Engineer: The target is a helix-turn-helix protein from Gammaproteobacteria, possibly a single domain of it: MTRNMNTPVARWRARMGLSQRAAAEALGMALSSYQDQERGINRQTGQPIRTPLTLLLACAAIERGIAPVE

The starting antibody Fv is: VH: QVQLVQSGAEVKKPGSSVKVSCKASGGTYPILYLGWVRQAPGQGLEWVGSVIPVLDHTNYARKFQGRVTITADKSSNIAYMELTSLRFEDTAVYYCARGLNTYEAGGPESQSVTLDVWGQGTTVTVSS VL: QSALTQPPSASGSPGQSVTISCTGTYNDIGAYDGVSWYQQHAGKVPKLMIFEVSKRPSGVPDRFSGSKSGNTASLTVSGLQAEDEADYYCSSLDVDTAYLVFGGGTKLTVL

This is the structural model for those sequences.
Amino acid sequence: MTRNMNTPVARWRARMGLSQRAAAEALGMALSSYQDQERGINRQTGQPIRTPLTLLLACAAIERGIAPVE
Amino acid sequence: QVQLVQSGAEVKKPGSSVKVSCKASGGTYPILYLGWVRQAPGQGLEWVGSVIPVLDHTNYARKFQGRVTITADKSSNIAYMELTSLRFEDTAVYYCARGLNTYEAGGPESQSVTLDVWGQGTTVTVSS
Amino acid sequence: QSALTQPPSASGSPGQSVTISCTGTYNDIGAYDGVSWYQQHAGKVPKLMIFEVSKRPSGVPDRFSGSKSGNTASLTVSGLQAEDEADYYCSSLDVDTAYLVFGGGTKLTVL
């Protein structure tokens, strides 16, 4: 299946140099949930996914080298 | 203004190991992506692997899997590449290089890993 | 591990234009704008000339330009000068494997 590189999460993954599995690990997500976010469609329901603000902020924080809160 | 300074040249025997260091200095933001690229005499550039220090995440080219270990010490800004079971064909210049950080540039969102700052290279010679 | 395909050599006279091709796959070139070009003079470290297909870092003259079509990227050096004689490498991240892939290099000769 062709990768969808047009979602914000996919573009973040490409500039980080991460595989989907590594990106999911970095975000604390199950791989299938990450893949749905990157694709922009939930495979279980077929519904479009709006990228959650928390996910976008997590991607931005990682990109800036900000450690998780403890 | 980021500078990458690598450890000095090494001469090694077949079957031994080498550990090359790469120290980053002068940057405002942490190194996001640090790649290791080698170049055998008269040959092209070959990616060995990378580390993303904030994630402690490494990725290795298939041909080096099992022989290479890349680490990074965020507190000292020093990364290392160790290559084991050295062969004659491992004779090369080994470069560390950092990925472009769009926050430093203040520009538009980057779309890929781009190596904008390179170390001076470390010559590793494998000979008996 | 895949490599990007470049011609082994290219040449031109001063003032001419030369185009160097870089052919890969959908996952490394076609899917997104991730191609970089590096210049390497003999005995020197590589220098970034083009990133994200067509963008120039500060200090790189505008006679260096880049483009892509499908799975093939191109570097064009216009107004060729003697100092442009060097090896040129394309590179991109494969978005499936996350491997950083290089082309085999093109030796550019200024005649």

Where does it sit?

Analyst: It covers the target's N-terminal loop, the stretch from Arg11 to Ala26, and Ile62 through Ala67. Target residues have no prefix; H: and L: mark the antibody's heavy and light chains, each numbered sequentially. None of these antibodies has been made or assayed, so all structures and outcomes are computed.

Engineer: Each round mutates the template, our best design so far. H:Leu55 in CDR-H2 rests against Leu18, Ala26 and Ile62. Is binding lost with H:Leu55Tyr?

Analyst: Yes, predicted binding declines, so leucine stays. Tyrosine reaches the same three residues, but this hydrophobic patch probably suits a compact aliphatic side chain better than a large ring with a hydroxyl.

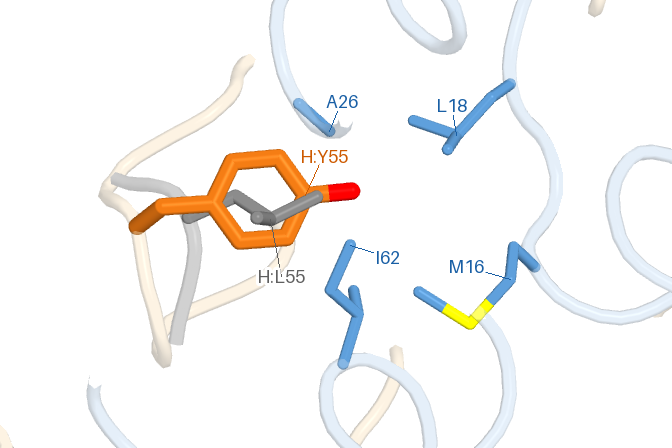
H:Leu55Tyr beside Met16, Leu18, Ala26 and Ile62, with the old side chain gray, the new one orange and target residues blue. These views use one predicted model apiece and draw its polar contacts as dashes; the text follows the consensus of the predictions, so the two can differ.

Engineer: L:Tyr26 in CDR-L1 lies against Thr2 and hydrogen-bonds to the Arg3 backbone. Any binding penalty from L:Tyr26Gln?

Analyst: None predicted, and no bonus either, so the template stands. Glutamine makes no lasting contact, and H:Leu32 loses Met16. The tyrosine's hold on the target's tip apparently contributes little.

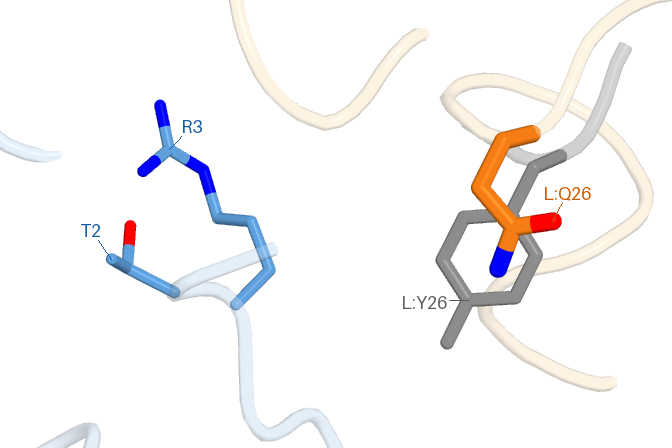
L:Tyr26Gln near Thr2 and Arg3.

Engineer: Suppose we introduce H:Gly99Lys in CDR-H3, where glycine has no stable target contact. What happens to binding?

Analyst: Predicted binding increases, and this becomes the template. Lysine packs against Arg15, although H:Ser110 loses its backbone hydrogen bond to that residue and H:Leu32 loses Met16. Both lysine and arginine are positive, so the gain plausibly comes from a long side chain filling unused space.

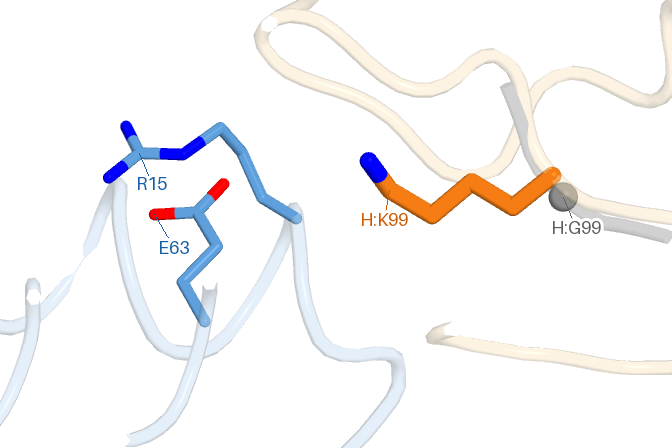
H:Gly99Lys with Arg15 and Glu63.

Engineer: Is binding lost with H:Lys99Gln, replacing that lysine against Arg15?

Analyst: No, it's preserved in the prediction, and the template keeps lysine. Glutamine hydrogen-bonds to the Arg15 backbone, while H:Tyr33 picks up Gly17 and H:Gln111 picks up Arg11. Reach seems to matter more here than positive charge.

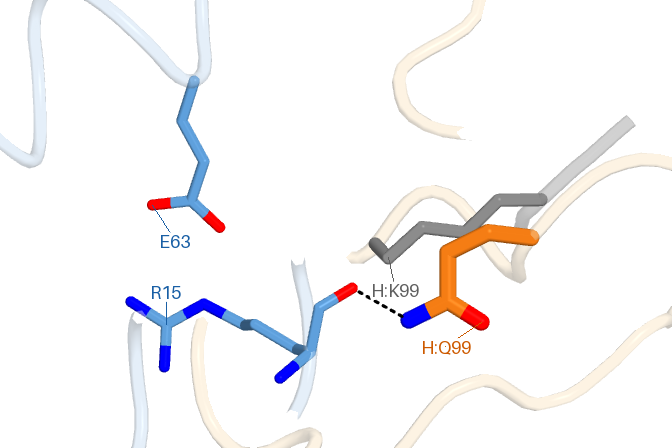
H:Lys99Gln with Arg15 and Glu63.

Engineer: L:Ala31 in CDR-L1 only grazes Met5. Any binding penalty from L:Ala31Lys?

Analyst: Yes, a predicted penalty, so alanine stays. Lysine merely brushes Asn6, while L:Tyr26 loses Thr2 and Arg3, and L:Val95 loses Met5. A long, positive side chain may unsettle the target's N-terminal loop. Since the L:Tyr26 contacts look dispensable, Met5 is the likelier cost.

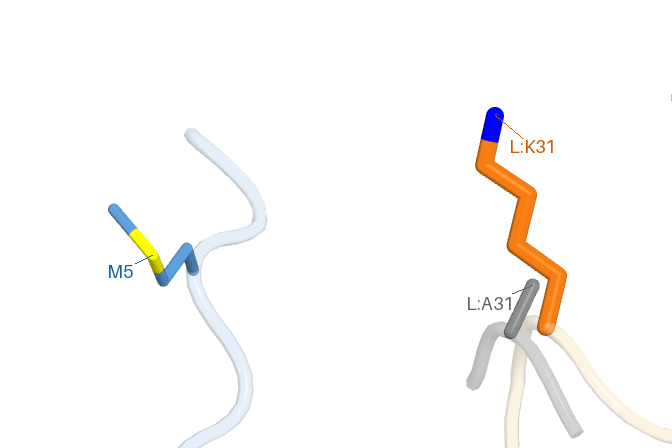
L:Ala31Lys near Met5.

Engineer: H:His57 in CDR-H2 touches Leu18. L:Val95 in CDR-L3 touches Arg3 and Met5, and its backbone hydrogen-bonds to Arg13. What happens with H:His57Lys/L:Val95Trp?

Analyst: Predicted binding falls sharply, and neither is kept. Lysine trades Leu18 for Ala22 and a salt bridge with Glu25. Tryptophan retains valine's contacts and adds packing on Arg13 and Glu38, while L:Tyr26 lets go of Thr2 and Arg3. Lost cover on Leu18 or crowding by tryptophan could outweigh the new contacts; the pair doesn't tell us which.

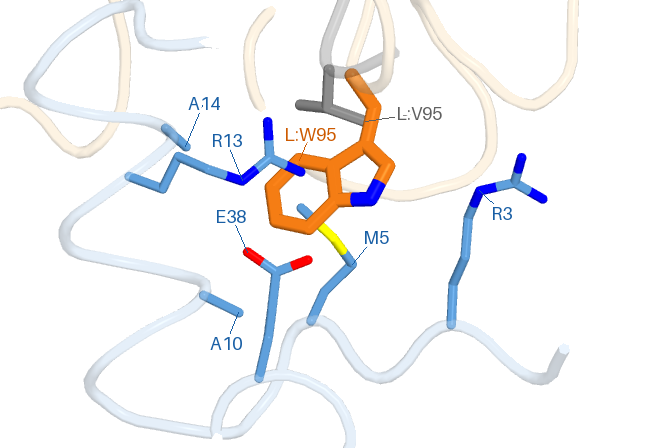
L:Val95Trp among Arg3, Met5, Arg13 and Glu38.

Engineer: H:Ile52 in CDR-H2 sits on Met16 and Leu18, and L:Ala98 in CDR-L3 on Leu18 and Ser19. Is binding lost with H:Ile52Leu/L:Ala98Thr?

Analyst: Yes, predicted binding declines steeply, so both are dropped. Each new residue keeps the same partners, which leaves the loss unexplained. The fit around Leu18 may be too close for altered branching or added bulk, but either mutation could be responsible.

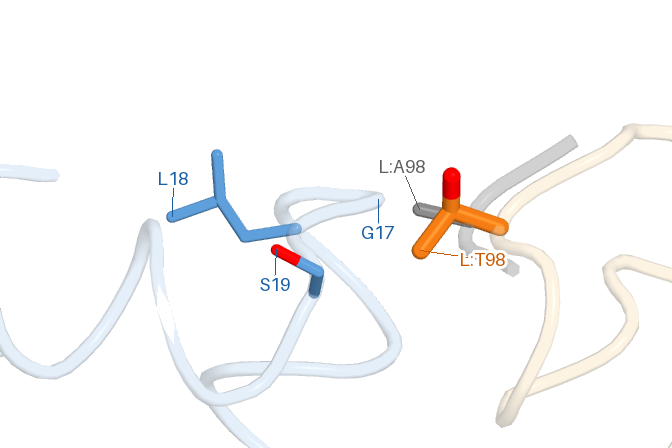
L:Ala98Thr beside Gly17, Leu18 and Ser19.

Engineer: H:Pro30 in CDR-H1 skims Arg64 and Gly65, and L:Val95 still holds Arg3, Met5 and Arg13. Any binding penalty from H:Pro30Arg/L:Val95Ile?

Analyst: None; it's a predicted bonus, and both enter the template. Arginine hydrogen-bonds to the backbones of Arg64 and Gly65, while H:Leu32 loses Glu63. Isoleucine keeps valine's contacts. Arginine's donors suit the carbonyls typically exposed at a helix end, and isoleucine may fit more snugly, but their contributions can't be separated.

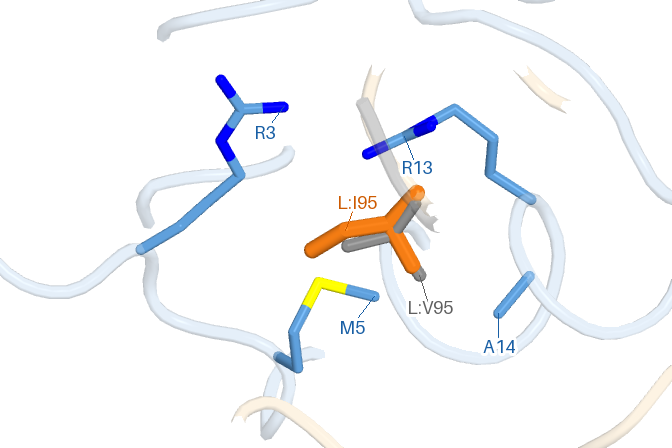
L:Val95Ile with Arg3, Met5, Arg13 and Ala14.

Engineer: H:Leu32 in CDR-H1 now hardly reaches Glu63, Arg64 and Gly65. What does H:Leu32Lys do to binding?

Analyst: Predicted binding stays put, and so does the template. Lysine leans on Arg64 without forming a salt bridge to Glu63. This position appears to be peripheral.

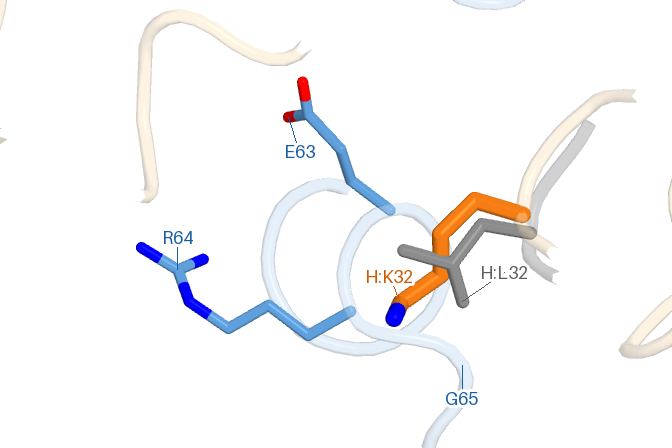
H:Leu32Lys near Glu63, Arg64 and Gly65.

Engineer: H:Arg30 bonds to the Arg64 and Gly65 backbones, and H:Lys99 lies along Arg15. Is binding lost with H:Arg30Pro/H:Lys99Asp?

Analyst: Yes, predicted binding declines, so arginine and lysine remain. Proline gives up the hydrogen bonds, though H:Leu32 regains Glu63. Aspartate scarcely reaches Arg15 despite its complementary charge. That fits a need for long side chains, without showing which position costs more.

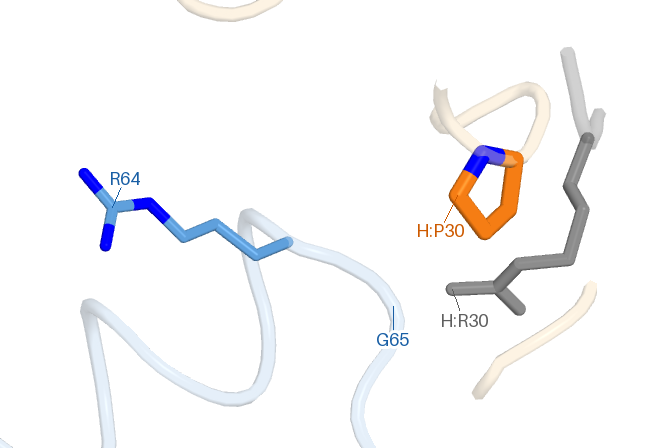
H:Arg30Pro near Arg64 and Gly65.

Engineer: H:Tyr103 in CDR-H3 rests on Arg64. Any binding penalty from H:Tyr103Phe?

Analyst: Neither penalty nor bonus is predicted, and tyrosine stays. Phenylalanine contacts both Glu63 and Arg64, so the hydroxyl seems unnecessary.

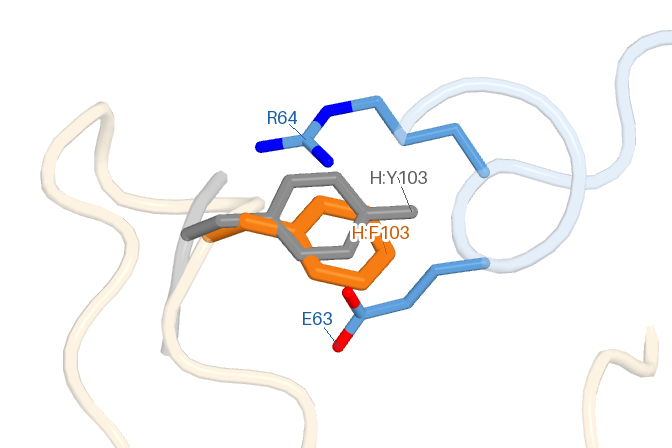
H:Tyr103Phe with Glu63 and Arg64.

Engineer: Suppose we introduce L:Tyr26Ile, replacing the ring that meets Thr2 and the Arg3 backbone. What happens?

Analyst: Predicted binding holds level, and the template is unchanged. Like glutamine, isoleucine has no persistent target contact. The target's tip may be too mobile for a grip there to count for much.

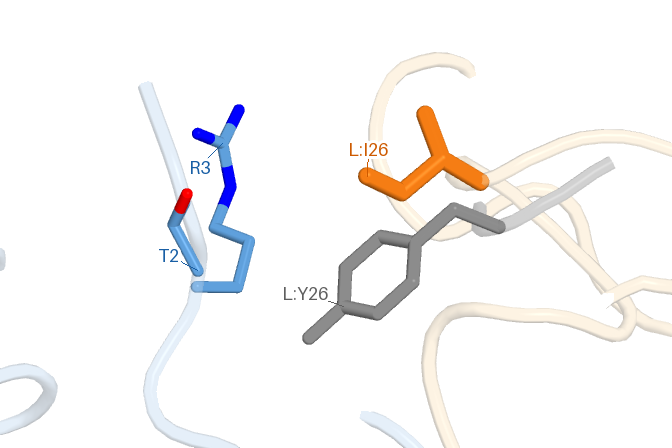
L:Tyr26Ile near Thr2 and Arg3.

Engineer: Back to H:Tyr103, against Arg64. Is binding lost with H:Tyr103His?

Analyst: No, it's predicted to be preserved, and we keep tyrosine. The smaller ring only grazes Arg64, suggesting that this packing adds little.

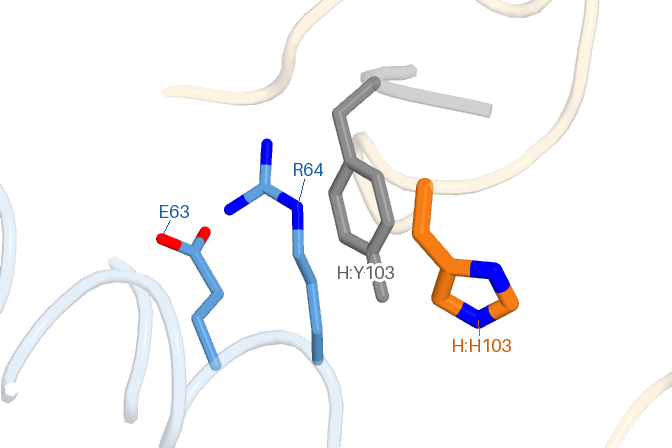
H:Tyr103His with Glu63 and Arg64.

Engineer: H:Leu115 in CDR-H3 makes no consistent target contact. Any binding penalty from H:Leu115Phe?

Analyst: None; the prediction improves, giving a new template. Phenylalanine makes no steady contact either, but H:Ser110 recovers its backbone hydrogen bond to Arg15, and H:Gln111 packs against Arg11 and bonds to the Met5 backbone. The larger ring probably supports the loop in a shape that lets those residues engage.

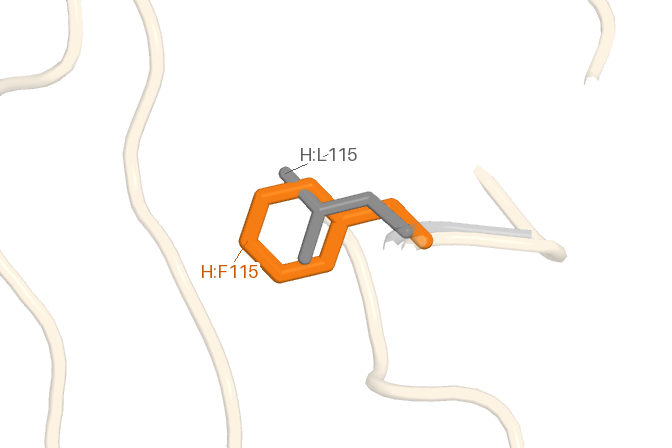
H:Leu115Phe, with no target residue close enough to be drawn.

Engineer: H:Glu104 in CDR-H3 just brushes Arg64. What happens to binding with H:Glu104Asp?

Analyst: Predicted binding is about the same, so glutamate stays. Aspartate forms a salt bridge with Arg64, but shedding water from two charges may cancel what their pairing gains.

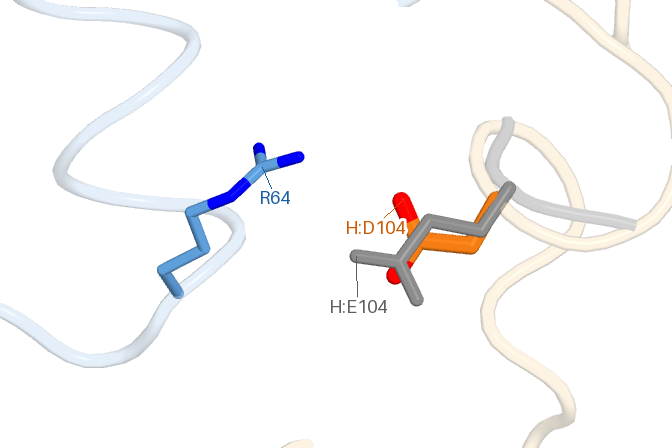
H:Glu104Asp beside Arg64.

Engineer: H:Val54 in CDR-H2 meets Gly65, and L:Ala98 meets Leu18 and Ser19. Is binding lost with H:Val54Ile/L:Ala98Ser?

Analyst: Yes, predicted binding weakens, and neither is carried forward. Isoleucine extends to Ile66 and Ala67, and serine keeps alanine's partners. H:Leu32 gains Arg64 and L:Leu93 gains Ala14, but H:Gln111 loses its bond to Met5. Both pairs that put a hydroxyl at L:Ala98 fare worse, hinting that it suits Leu18 poorly, though neither isolates that change.

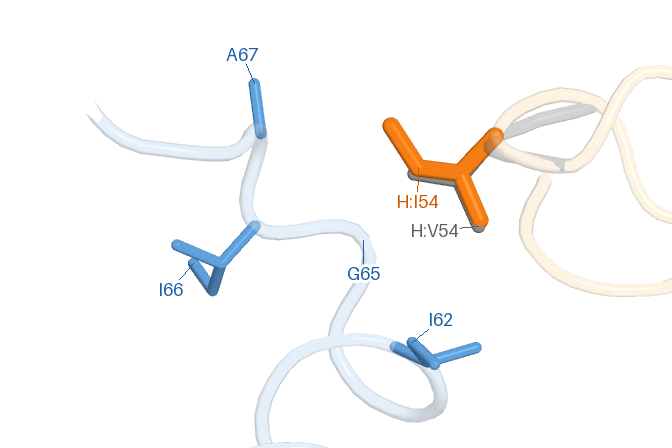
H:Val54Ile with Ile62, Gly65, Ile66 and Ala67.

Engineer: L:Tyr32 in CDR-L1 lies on Met5 and Ala14. Any binding penalty from L:Tyr32Arg?

Analyst: Yes, a penalty is predicted, so tyrosine stays. Arginine still touches both but brings its positive charge close to Arg13. L:Ile95 also loses Met5, and H:Val113 loses Arg15. Repulsion probably loosens packing that the neutral ring supports.

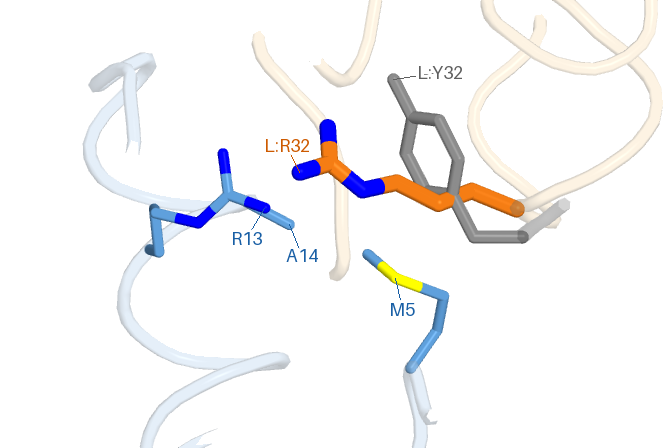
L:Tyr32Arg with Met5, Arg13 and Ala14.

Engineer: Which design comes out best overall?

Analyst: The one carrying H:Pro30Arg/H:Gly99Lys/H:Leu115Phe/L:Val95Ile. It is predicted to bind far better than the start, with a confidently modelled interface: VH: QVQLVQSGAEVKKPGSSVKVSCKASGGTYRILYLGWVRQAPGQGLEWVGSVIPVLDHTNYARKFQGRVTITADKSSNIAYMELTSLRFEDTAVYYCARKLNTYEAGGPESQSVTFDVWGQGTTVTVSS VL: QSALTQPPSASGSPGQSVTISCTGTYNDIGAYDGVSWYQQHAGKVPKLMIFEVSKRPSGVPDRFSGSKSGNTASLTVSGLQAEDEADYYCSSLDIDTAYLVFGGGTKLTVL

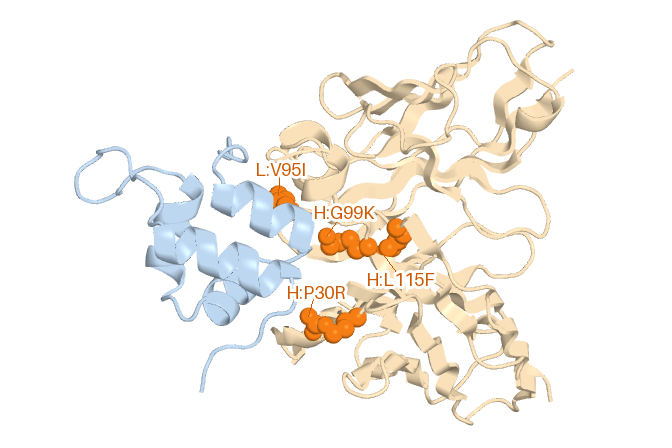
The final complex, with the target pale blue, the antibody pale orange and side chains that differ from the start as orange spheres.

Engineer: So what does this target want from a binder?

Analyst: The predictions favor close, nonpolar cover around Met16 and Leu18, supplied here by H:Ile52, H:Leu55, H:His57's ring and L:Ala98. Leucine beats tyrosine at H:55; evidence for the others comes only from paired mutations. Met5 and Ala14 suit the neutral ring of L:Tyr32 and a medium, branched side chain at L:95, whose backbone bonds to Arg13.

They also favor a long lysine or glutamine at H:99 to reach Arg15, and phenylalanine at H:115, which seems to position CDR-H3 against Met5, Arg11 and Arg15. Arginine at H:30 offers hydrogen bonds to the Arg64 and Gly65 backbones, though its benefit is seen only alongside L:Ile95. Positions L:26, H:32, H:103 and H:104 tolerate the changes tried.

The predictions argue against positive charge at L:31 and L:32, near Met5 and Arg13, and more tentatively against tryptophan at L:95 or a hydroxyl at L:98. Extra contacts, even salt bridges, are not enough on their own to improve predicted binding.